Engineer: The target is a stress-response A/B barrel domain-containing protein from Rhodotorula, possibly just one domain of it: MAPITHVLSFKFKESTSDAEKHLLASSMMALQDQCLLPDSNTKYLTVTGGKNNSPETFHKGFDCTFVVQFDEKDRQYYLDTDPAHQKFKELVGPHVDDIFVFDFTPGVF

The starting binder is a nanobody, numbered sequentially along its chain: QVKLQQSGGGLVQPGGSLRLSCAASESIFIFDVMGWYRQAPGNQRELVATITYKGRTKYADSVKGRFTISRDNAKNTVYLQMNNLEPGDTAVYYCNLNYGGSRSDEYQYWGQGTQVTVSS

Co-folded model of the target and the binder:
């Protein structure tokens, strides 16, 4: 199975403090350890990410980006069912003003 | 538990208009998707329209140009404006909330249903 690269960027609300942003980012990074397949109880994805530090002006106001990788067969479970991912969405939702999401198969254009 | 309270509907002549409303009992967030489905007797429930928190919409081909979904995030309410109604639009209309954007049954919430009848 070809891996999927799932890119997610957040634009935080003006009211969201730096401490809250850090907690939310840490929580997103923690999904690497918390997201488990239901049958095997094994980890199935990786997460990397960071705060925008580009000197260019093309970031469109997004504050941070995360890159998630998993096998294509596991995508539907991550998106729709994984309880750790659902809990994270409940946690972050009140603090986010906008999101960007983009999926691709590496090397396929 | 999220509750979806629907209002609107009724009997209308062909060519007429109706507006449906659906209010969620809890706040809607960036990941939540709301929508409308409909079910005629003897048929499966089918998608009519969806709307994201930021207002991105999707419509079934059969209703494009006639139906408009909209939302008021401050009231946690979604609306369906139905114009130029046809007898084929007769169905029970259900409001739907995909909690966290999930399509899994356990993260789906449904309103009680509202009858729309278009008399020939």
């Amino acid at each position: 199975m070809a891996p999927i690269t799932h890119v997610l960027s957040f634009k935080f609300k003006e009211s969201t403090s730096d401490a809250e942003k850090h907690l939310l980012a840490s929580s997103m990074m923690a999904l690497q350890d918390q997201c488990l397949l239901p049958d095997s109880n094994t980890k199935y994805l990786t997460v990397t990410g960071g705060k925008n530090n580009s000197p260019e002006t093309f970031h469109k106001g997004f504050d941070c980006t995360f890159v998630v990788q998993f096998d294509e067969k596991d995508r539907q479970y991550y998106l729709d069912t994984d309880p750790a991912h659902q809990k994270f969405k409940e946690l972050v939702g009140p603090h986010v003003d906008d999101i960007f999401v983009f999926d691709f198969t590496p090397g396929v254009f | 538990q999220v509750k979806l309270q629907q209002s609107g509907g009724g009997l209308v002549q062909p060519g007429g208009s109706l507006r449906l409303s659906c209010a969620a009992s809890e706040s809607i967030f960036i990941f939540d998707v709301m929508g409308w489905y409909r079910q005629a007797p003897g048929n499966q429930r089918e998608l009519v329209a969806t709307i994201t928190y930021k207002g991105r919409t999707k419509y079934a081909d059969s209703v494009k140009g006639r139906f408009t979904i909209s939302r008021d995030n401050a009231k946690n309410t979604v609306y369906l404006q139905m114009n130029n109604l046809e007898p084929g639009d007769t169905a029970v209309y259900y409001c739907n909330l995909n909690y966290g954007g999930s399509r899994s049954d356990e993260y789906q919430y449904w309103g009680q249903g509202t009858q729309v009848t278009v008399s020939s």

Where does it sit?

Analyst: On a largely helical stretch of the target from Q76 to P94, and on V96 and the strand D97 to I99. From the binder's CDR1, F29, I30 and F31 lie against target residues including G93 and I99. CDR2's K54 hydrogen-bonds to the target's D97 backbone, while CDR3 reaches the target's D80, Q86 and K89. All structures and binding effects here are model predictions, not experimental findings.

Engineer: Would the I30T+Y99W+S104F+E106Q variant lose grip on the target?

Analyst: Yes, its predicted grip loosens, and no reliable pose emerges. In the parent sequence, I30 rests on the target's V96 and I99, hydrophobic neighbours that probably suit the smaller, polar threonine less well. The CDR3 substitutions alter contacts around target D80, T81 and Q86 too, so the cause stays open.

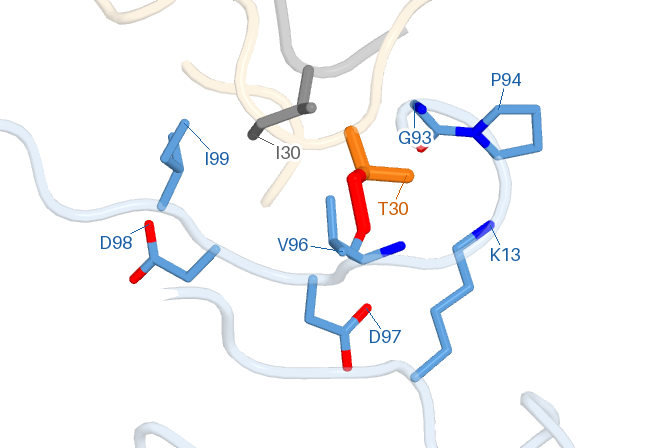
I30T near target V96 and I99, with the old side chain gray, the new one orange and target residues blue. Each close-up shows one of several predicted models, with close polar atoms joined by dashes; the text follows the consensus of the predictions, so the two can differ.

Engineer: Does K54R+R103P+Y107D improve recognition of the target?

Analyst: No, predicted recognition worsens, and the binder's placement becomes uncertain. Binder R103 holds the target's D80 through a salt bridge and a backbone hydrogen bond; proline has neither a charge nor an amide hydrogen to offer. Y107D also removes the ring lying against target Q86, whereas K54R keeps its positive charge.

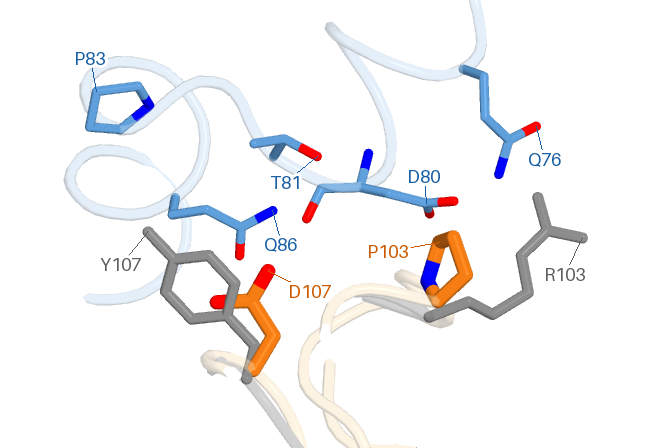
Y107D and R103P near target D80 and Q86, with the variant laid onto the earlier design's pose.

Engineer: Does F29N+F31L+Y99L+Q108N make the binder less effective?

Analyst: No, it is predicted to bind more effectively, and becomes the parent sequence. Binder N29 keeps target G93 but gives up P94, and L31 keeps K89, G93 and I99 but gives up V92. L99 only grazes target Q86, much as tyrosine did, and position 108 makes no lasting contact either way. Smaller side chains may seat more easily, but the contacts alone don't explain the gain.

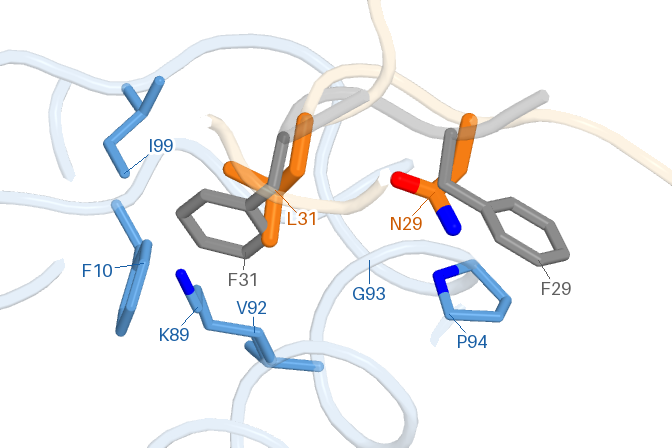
F31L and F29N beside target K89, G93, P94 and I99.

Engineer: Does N29F+L31F+R103P bind more tightly or more loosely than the parent sequence?

Analyst: Much more loosely, by prediction, with no dependable pose. Both CDR1 phenylalanines return near target G93, and proline replaces the arginine that grips D80 and touches Q76. The starting design has a pose with those phenylalanines, which casts suspicion on proline, though the backgrounds differ.

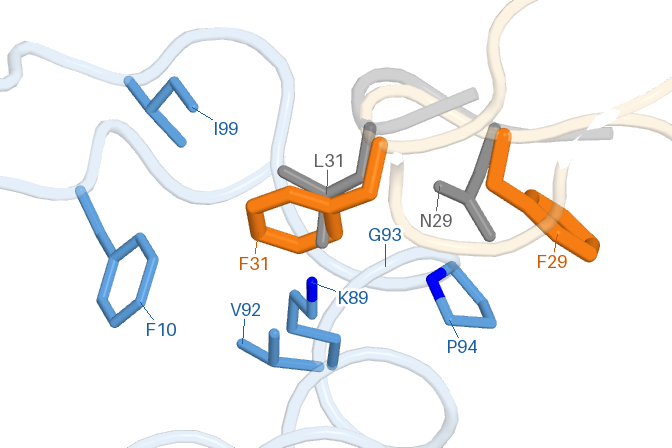
L31F and N29F near target K89, V92, G93 and P94.

Engineer: What does L99Y+S104R+Y107W do to affinity?

Analyst: It lowers predicted affinity and leaves the pose unresolved. Binder S104 hydrogen-bonds to target T81 and the D80 backbone, while L99 and Y107 both meet Q86. All the replacements are larger, so together they may crowd CDR3 against the helix.

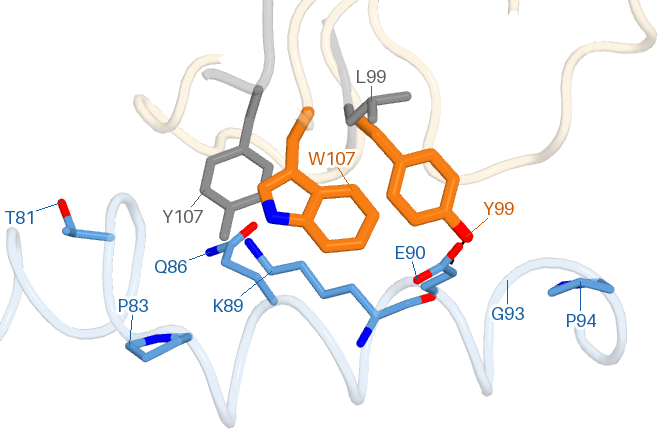
Y107W and L99Y near target P83, Q86 and E90.

Engineer: Would L31F+S102K+R103Y+Y107F weaken the binder's grip?

Analyst: Yes, the modelled grip slackens, although the pose is clear. Binder Y103 keeps the backbone hydrogen bond to target D80 and leans on Q76 and L79, but cannot form the salt bridge. F107 shifts from Q86 to D80, F31 trades G93 for V92, and N29 leaves G93. New links, including binder K102 to target Q86 and binder R56 to target D98, apparently don't compensate.

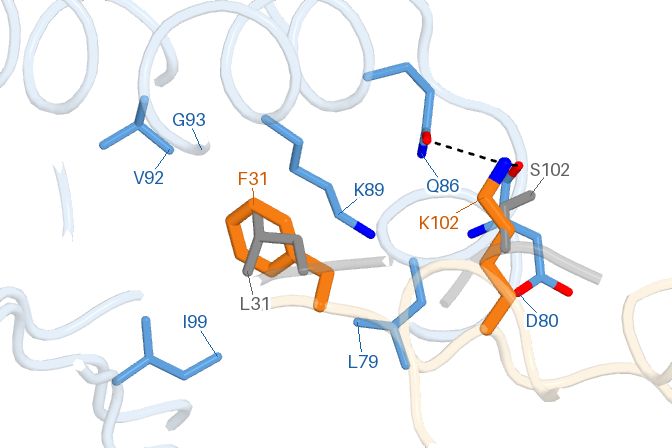
L31F and S102K among target D80, Q86, K89 and V92.

Engineer: Is the target recognised better with G100Y+R103N?

Analyst: No, predicted recognition is far worse, and the binder finds no convincing position. Asparagine is too short and too neutral to reproduce arginine's salt bridge with target D80. Binder G100 bonds to target K89 through its backbone, which tyrosine could in principle still do, but the two effects can't be separated here.

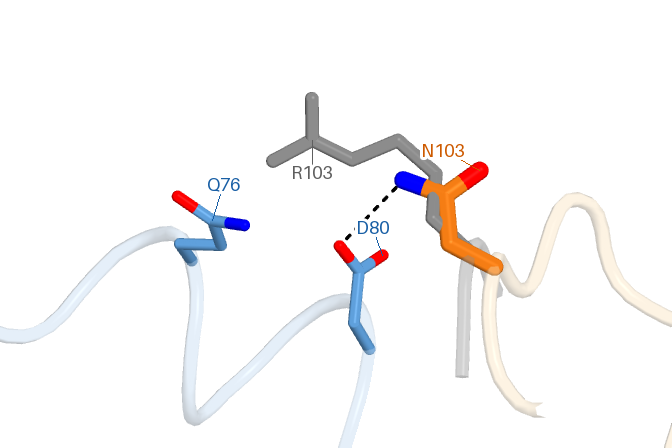
R103N beside target Q76 and D80.

Engineer: Does L99T+G100E+S102N+Y107L render the binder less effective?

Analyst: Yes, less effective in the prediction, and its pose is in doubt. This rewrites CDR3 where it meets target D80, Q86 and K89. Glutamate at binder position 100 might be repelled by the target's E90, and leucine at 107 lacks the flat ring that lies on Q86.

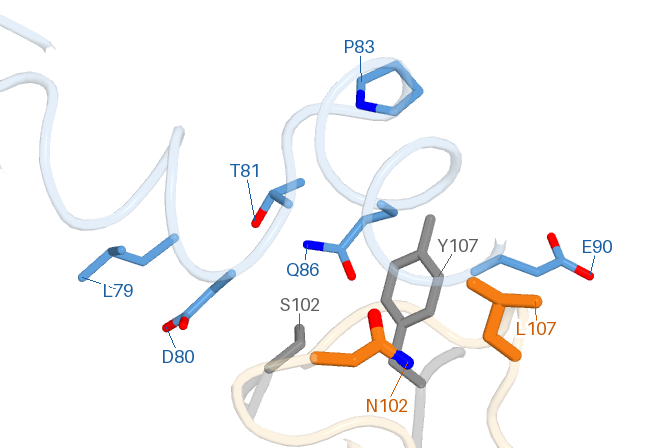
S102N and Y107L near target D80, P83 and Q86.

Engineer: Is binding tighter or looser with N29D+L31I+S102G+Y107F?

Analyst: It is expected to be far looser, with no trustworthy pose. Binder position 29 gains a charge next to target G93, and isoleucine branches closer to the backbone than L31, which may spoil the fit against K89, G93 and I99. Glycine also removes the S102 side chain beside target D80, and F107 lacks tyrosine's hydroxyl.

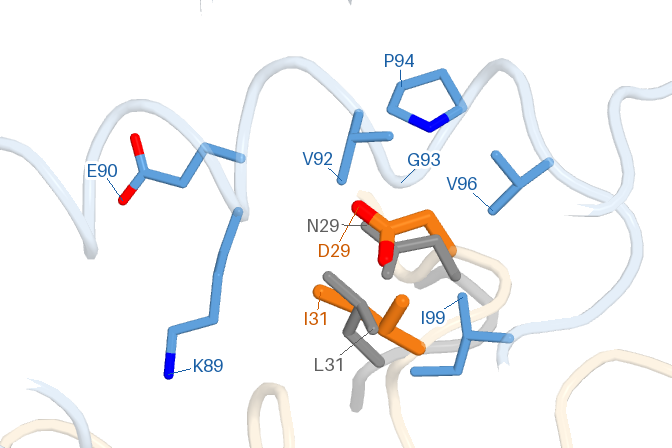
L31I and N29D near target K89, G93, P94 and I99.

Engineer: How does I30H+L31V+Y107N affect affinity?

Analyst: Computed affinity drops sharply, and the placement is unreliable. Histidine brings a polar ring to where binder I30 touches target V96, valine shortens the reach of position 31 toward target I99, and Y107 loses its ring. Lost packing in both loops is a plausible reason.

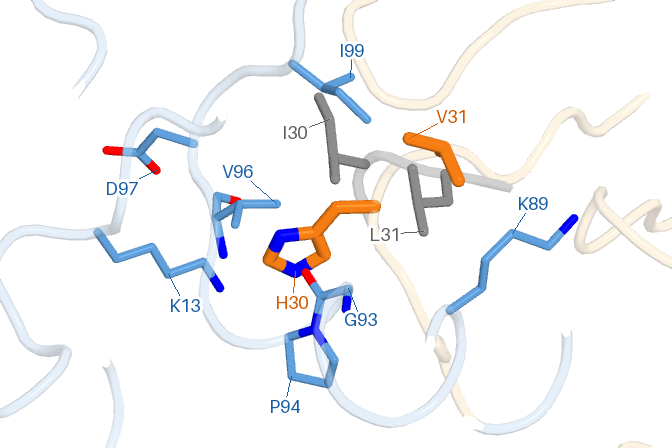
I30H and L31V near target G93, V96 and I99, with the variant laid onto the earlier design's pose.

Engineer: Would the binder lose grip with K54M+G100A+S104D?

Analyst: Yes, its predicted grip loosens greatly, and no firm pose remains. Methionine cannot donate binder K54's side-chain hydrogen bond to the target's D97 backbone. Aspartate at 104 puts negative charge where serine bonds to target D80 and T81. Both seem poor matches for an acidic surface, while alanine's share is unknown.

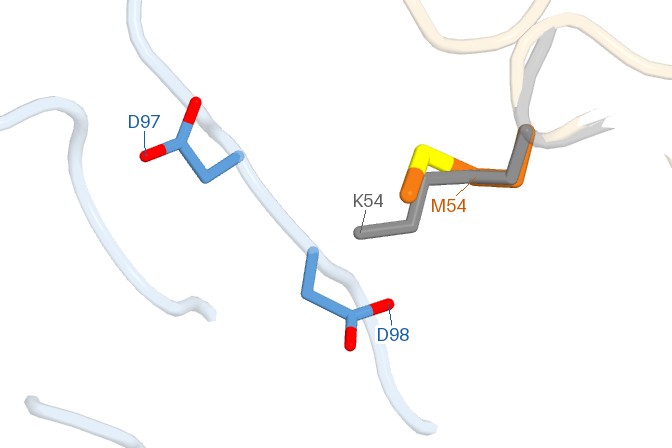
K54M beside target D97 and D98, with the variant laid onto the earlier design's pose.

Engineer: Does I30M+L31I+R103Y+Y107S confer better recognition?

Analyst: No, modelled recognition is much poorer, without a settled pose. The CDR1 substitutions stay hydrophobic but change shape against target V96 and I99. CDR3 gives up both the charge that pairs with target D80 and the ring on Q86, so several supports probably weaken together.

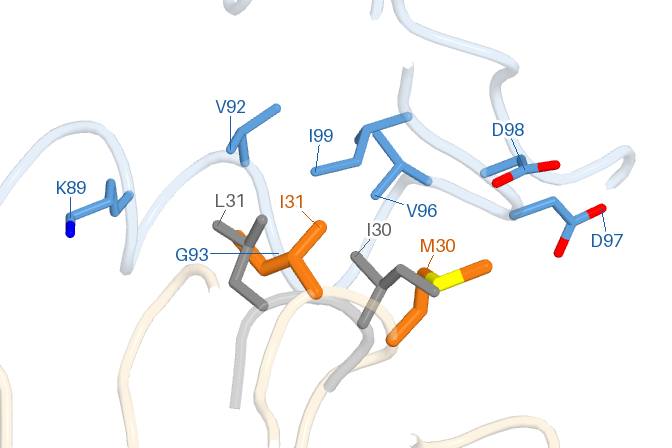
I30M and L31I near target G93, V96 and I99.

Engineer: Is the binder less effective with L31F+R103T+S104D?

Analyst: Yes, it is predicted to bind less well, and the pose is uncertain. The binder loses a positive charge and gains a negative one right beside target D80, which may turn attraction into repulsion. Phenylalanine also adds bulk where L31 meets target G93 and I99.

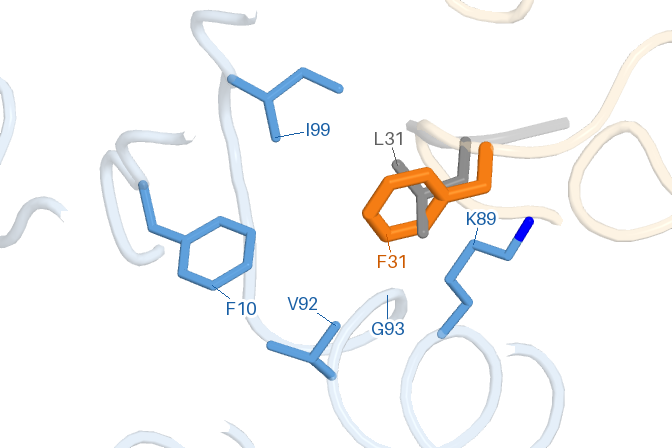
L31F among target K89, V92, G93 and I99.

Engineer: Does G100K+S104T+Y107N hold the target more tightly or more loosely?

Analyst: More loosely, in a prediction that does give a clear pose. Binder K100 keeps the backbone bond to target K89, rests against it and forms a salt bridge with E90. However, T104 touches D80 without serine's hydrogen bonds, and N107 only brushes D80 and Q86. Binder L31 also leaves target I99, and S102 stops packing against D80. These losses seem to outweigh the new charge pair.

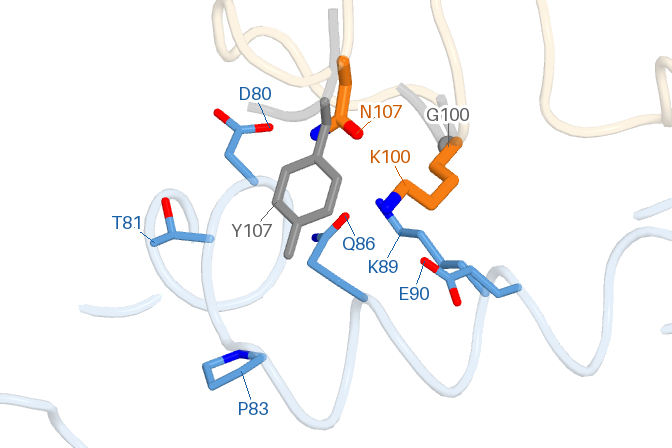
G100K and Y107N near target D80, Q86, K89 and E90.

Engineer: What does I28V+S104R do to affinity?

Analyst: It raises predicted affinity, and this variant becomes the parent sequence. Serine's bonds to target D80 and T81 give way to a long arginine that lies along T81, P83 and Q86 and hydrogen-bonds to the T81 backbone. Binder S102 moves from D80 to Q86, R103 loses its backbone bond to D80, and I30 gains target I99.

Position 28 has no stable contact before or after, so R104 is the likelier cause, though it isn't isolated. Its earlier poor showing may reflect its companions, L99Y+Y107W.

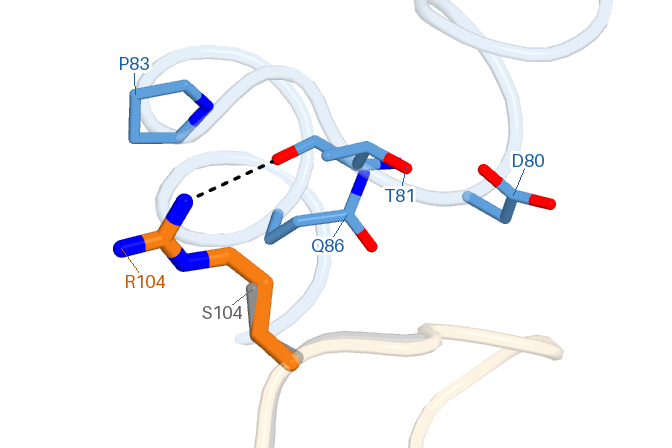
S104R beside target T81, P83 and Q86, with the old binder laid onto the new pose.

Engineer: Would K54R+N98G+G100Y loosen the binder's grip?

Analyst: No, its predicted grip tightens, so these substitutions are kept. In the parent sequence, K54 now forms a salt bridge with target D98. Arginine, with more hydrogen-bond donors, keeps that and also bonds to the D97 backbone. Binder Y100 retains the backbone bond to target K89, and position 98 stays out of steady contact. Binder L99 settles on target Q86 as S102 stops packing there.

Credit can't be divided, but K54R and G100Y each appeared earlier alongside a replacement of R103, which may explain those setbacks.

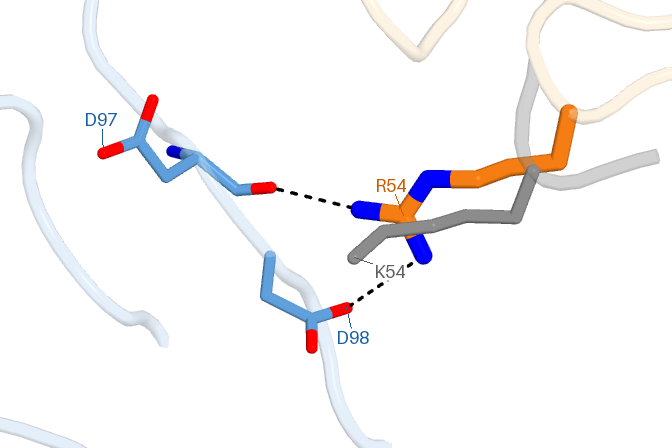
K54R beside target D97 and D98.

Engineer: Which design is best overall?

Analyst: The one carrying I28V+F29N+F31L+K54R+N98G+Y99L+G100Y+S104R+Q108N. It is predicted to bind far better than the start, with a confidently modelled interface: QVKLQQSGGGLVQPGGSLRLSCAASESVNILDVMGWYRQAPGNQRELVATITYRGRTKYADSVKGRFTISRDNAKNTVYLQMNNLEPGDTAVYYCNLGLYGSRRDEYNYWGQGTQVTVSS

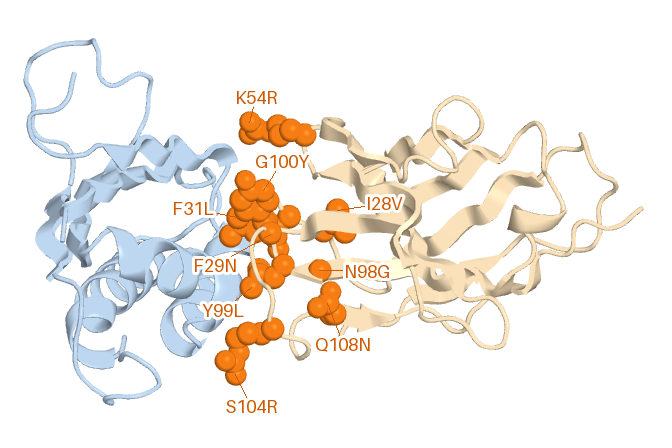
The whole final complex, with the target pale blue, the binder pale orange and side chains that differ from the start as orange spheres.

Engineer: So what does this target want from a binder?

Analyst: The predictions favor positive charge facing its aspartates: binder R103 on target D80, and R54 on D98 and the D97 backbone. Along the helix, they favor binder R104 across target T81, P83 and Q86, a small polar S102 bonding to Q86, and Y107 lying on Q86 and E90 while bonding to the K87 backbone. Binder position 100 holds target K89 through its backbone, with L99 packed nearby. CDR1 does best with N29 over target G93 and P94, and aliphatic I30 and L31 against I99.

They disfavor replacing binder R103, Y107, I30 or L31, and placing acidic side chains in CDR3 at 100, 104 or 107. Every variant doing so is predicted to bind worse than its parent sequence, although each carries other substitutions too, so these are patterns rather than isolated effects.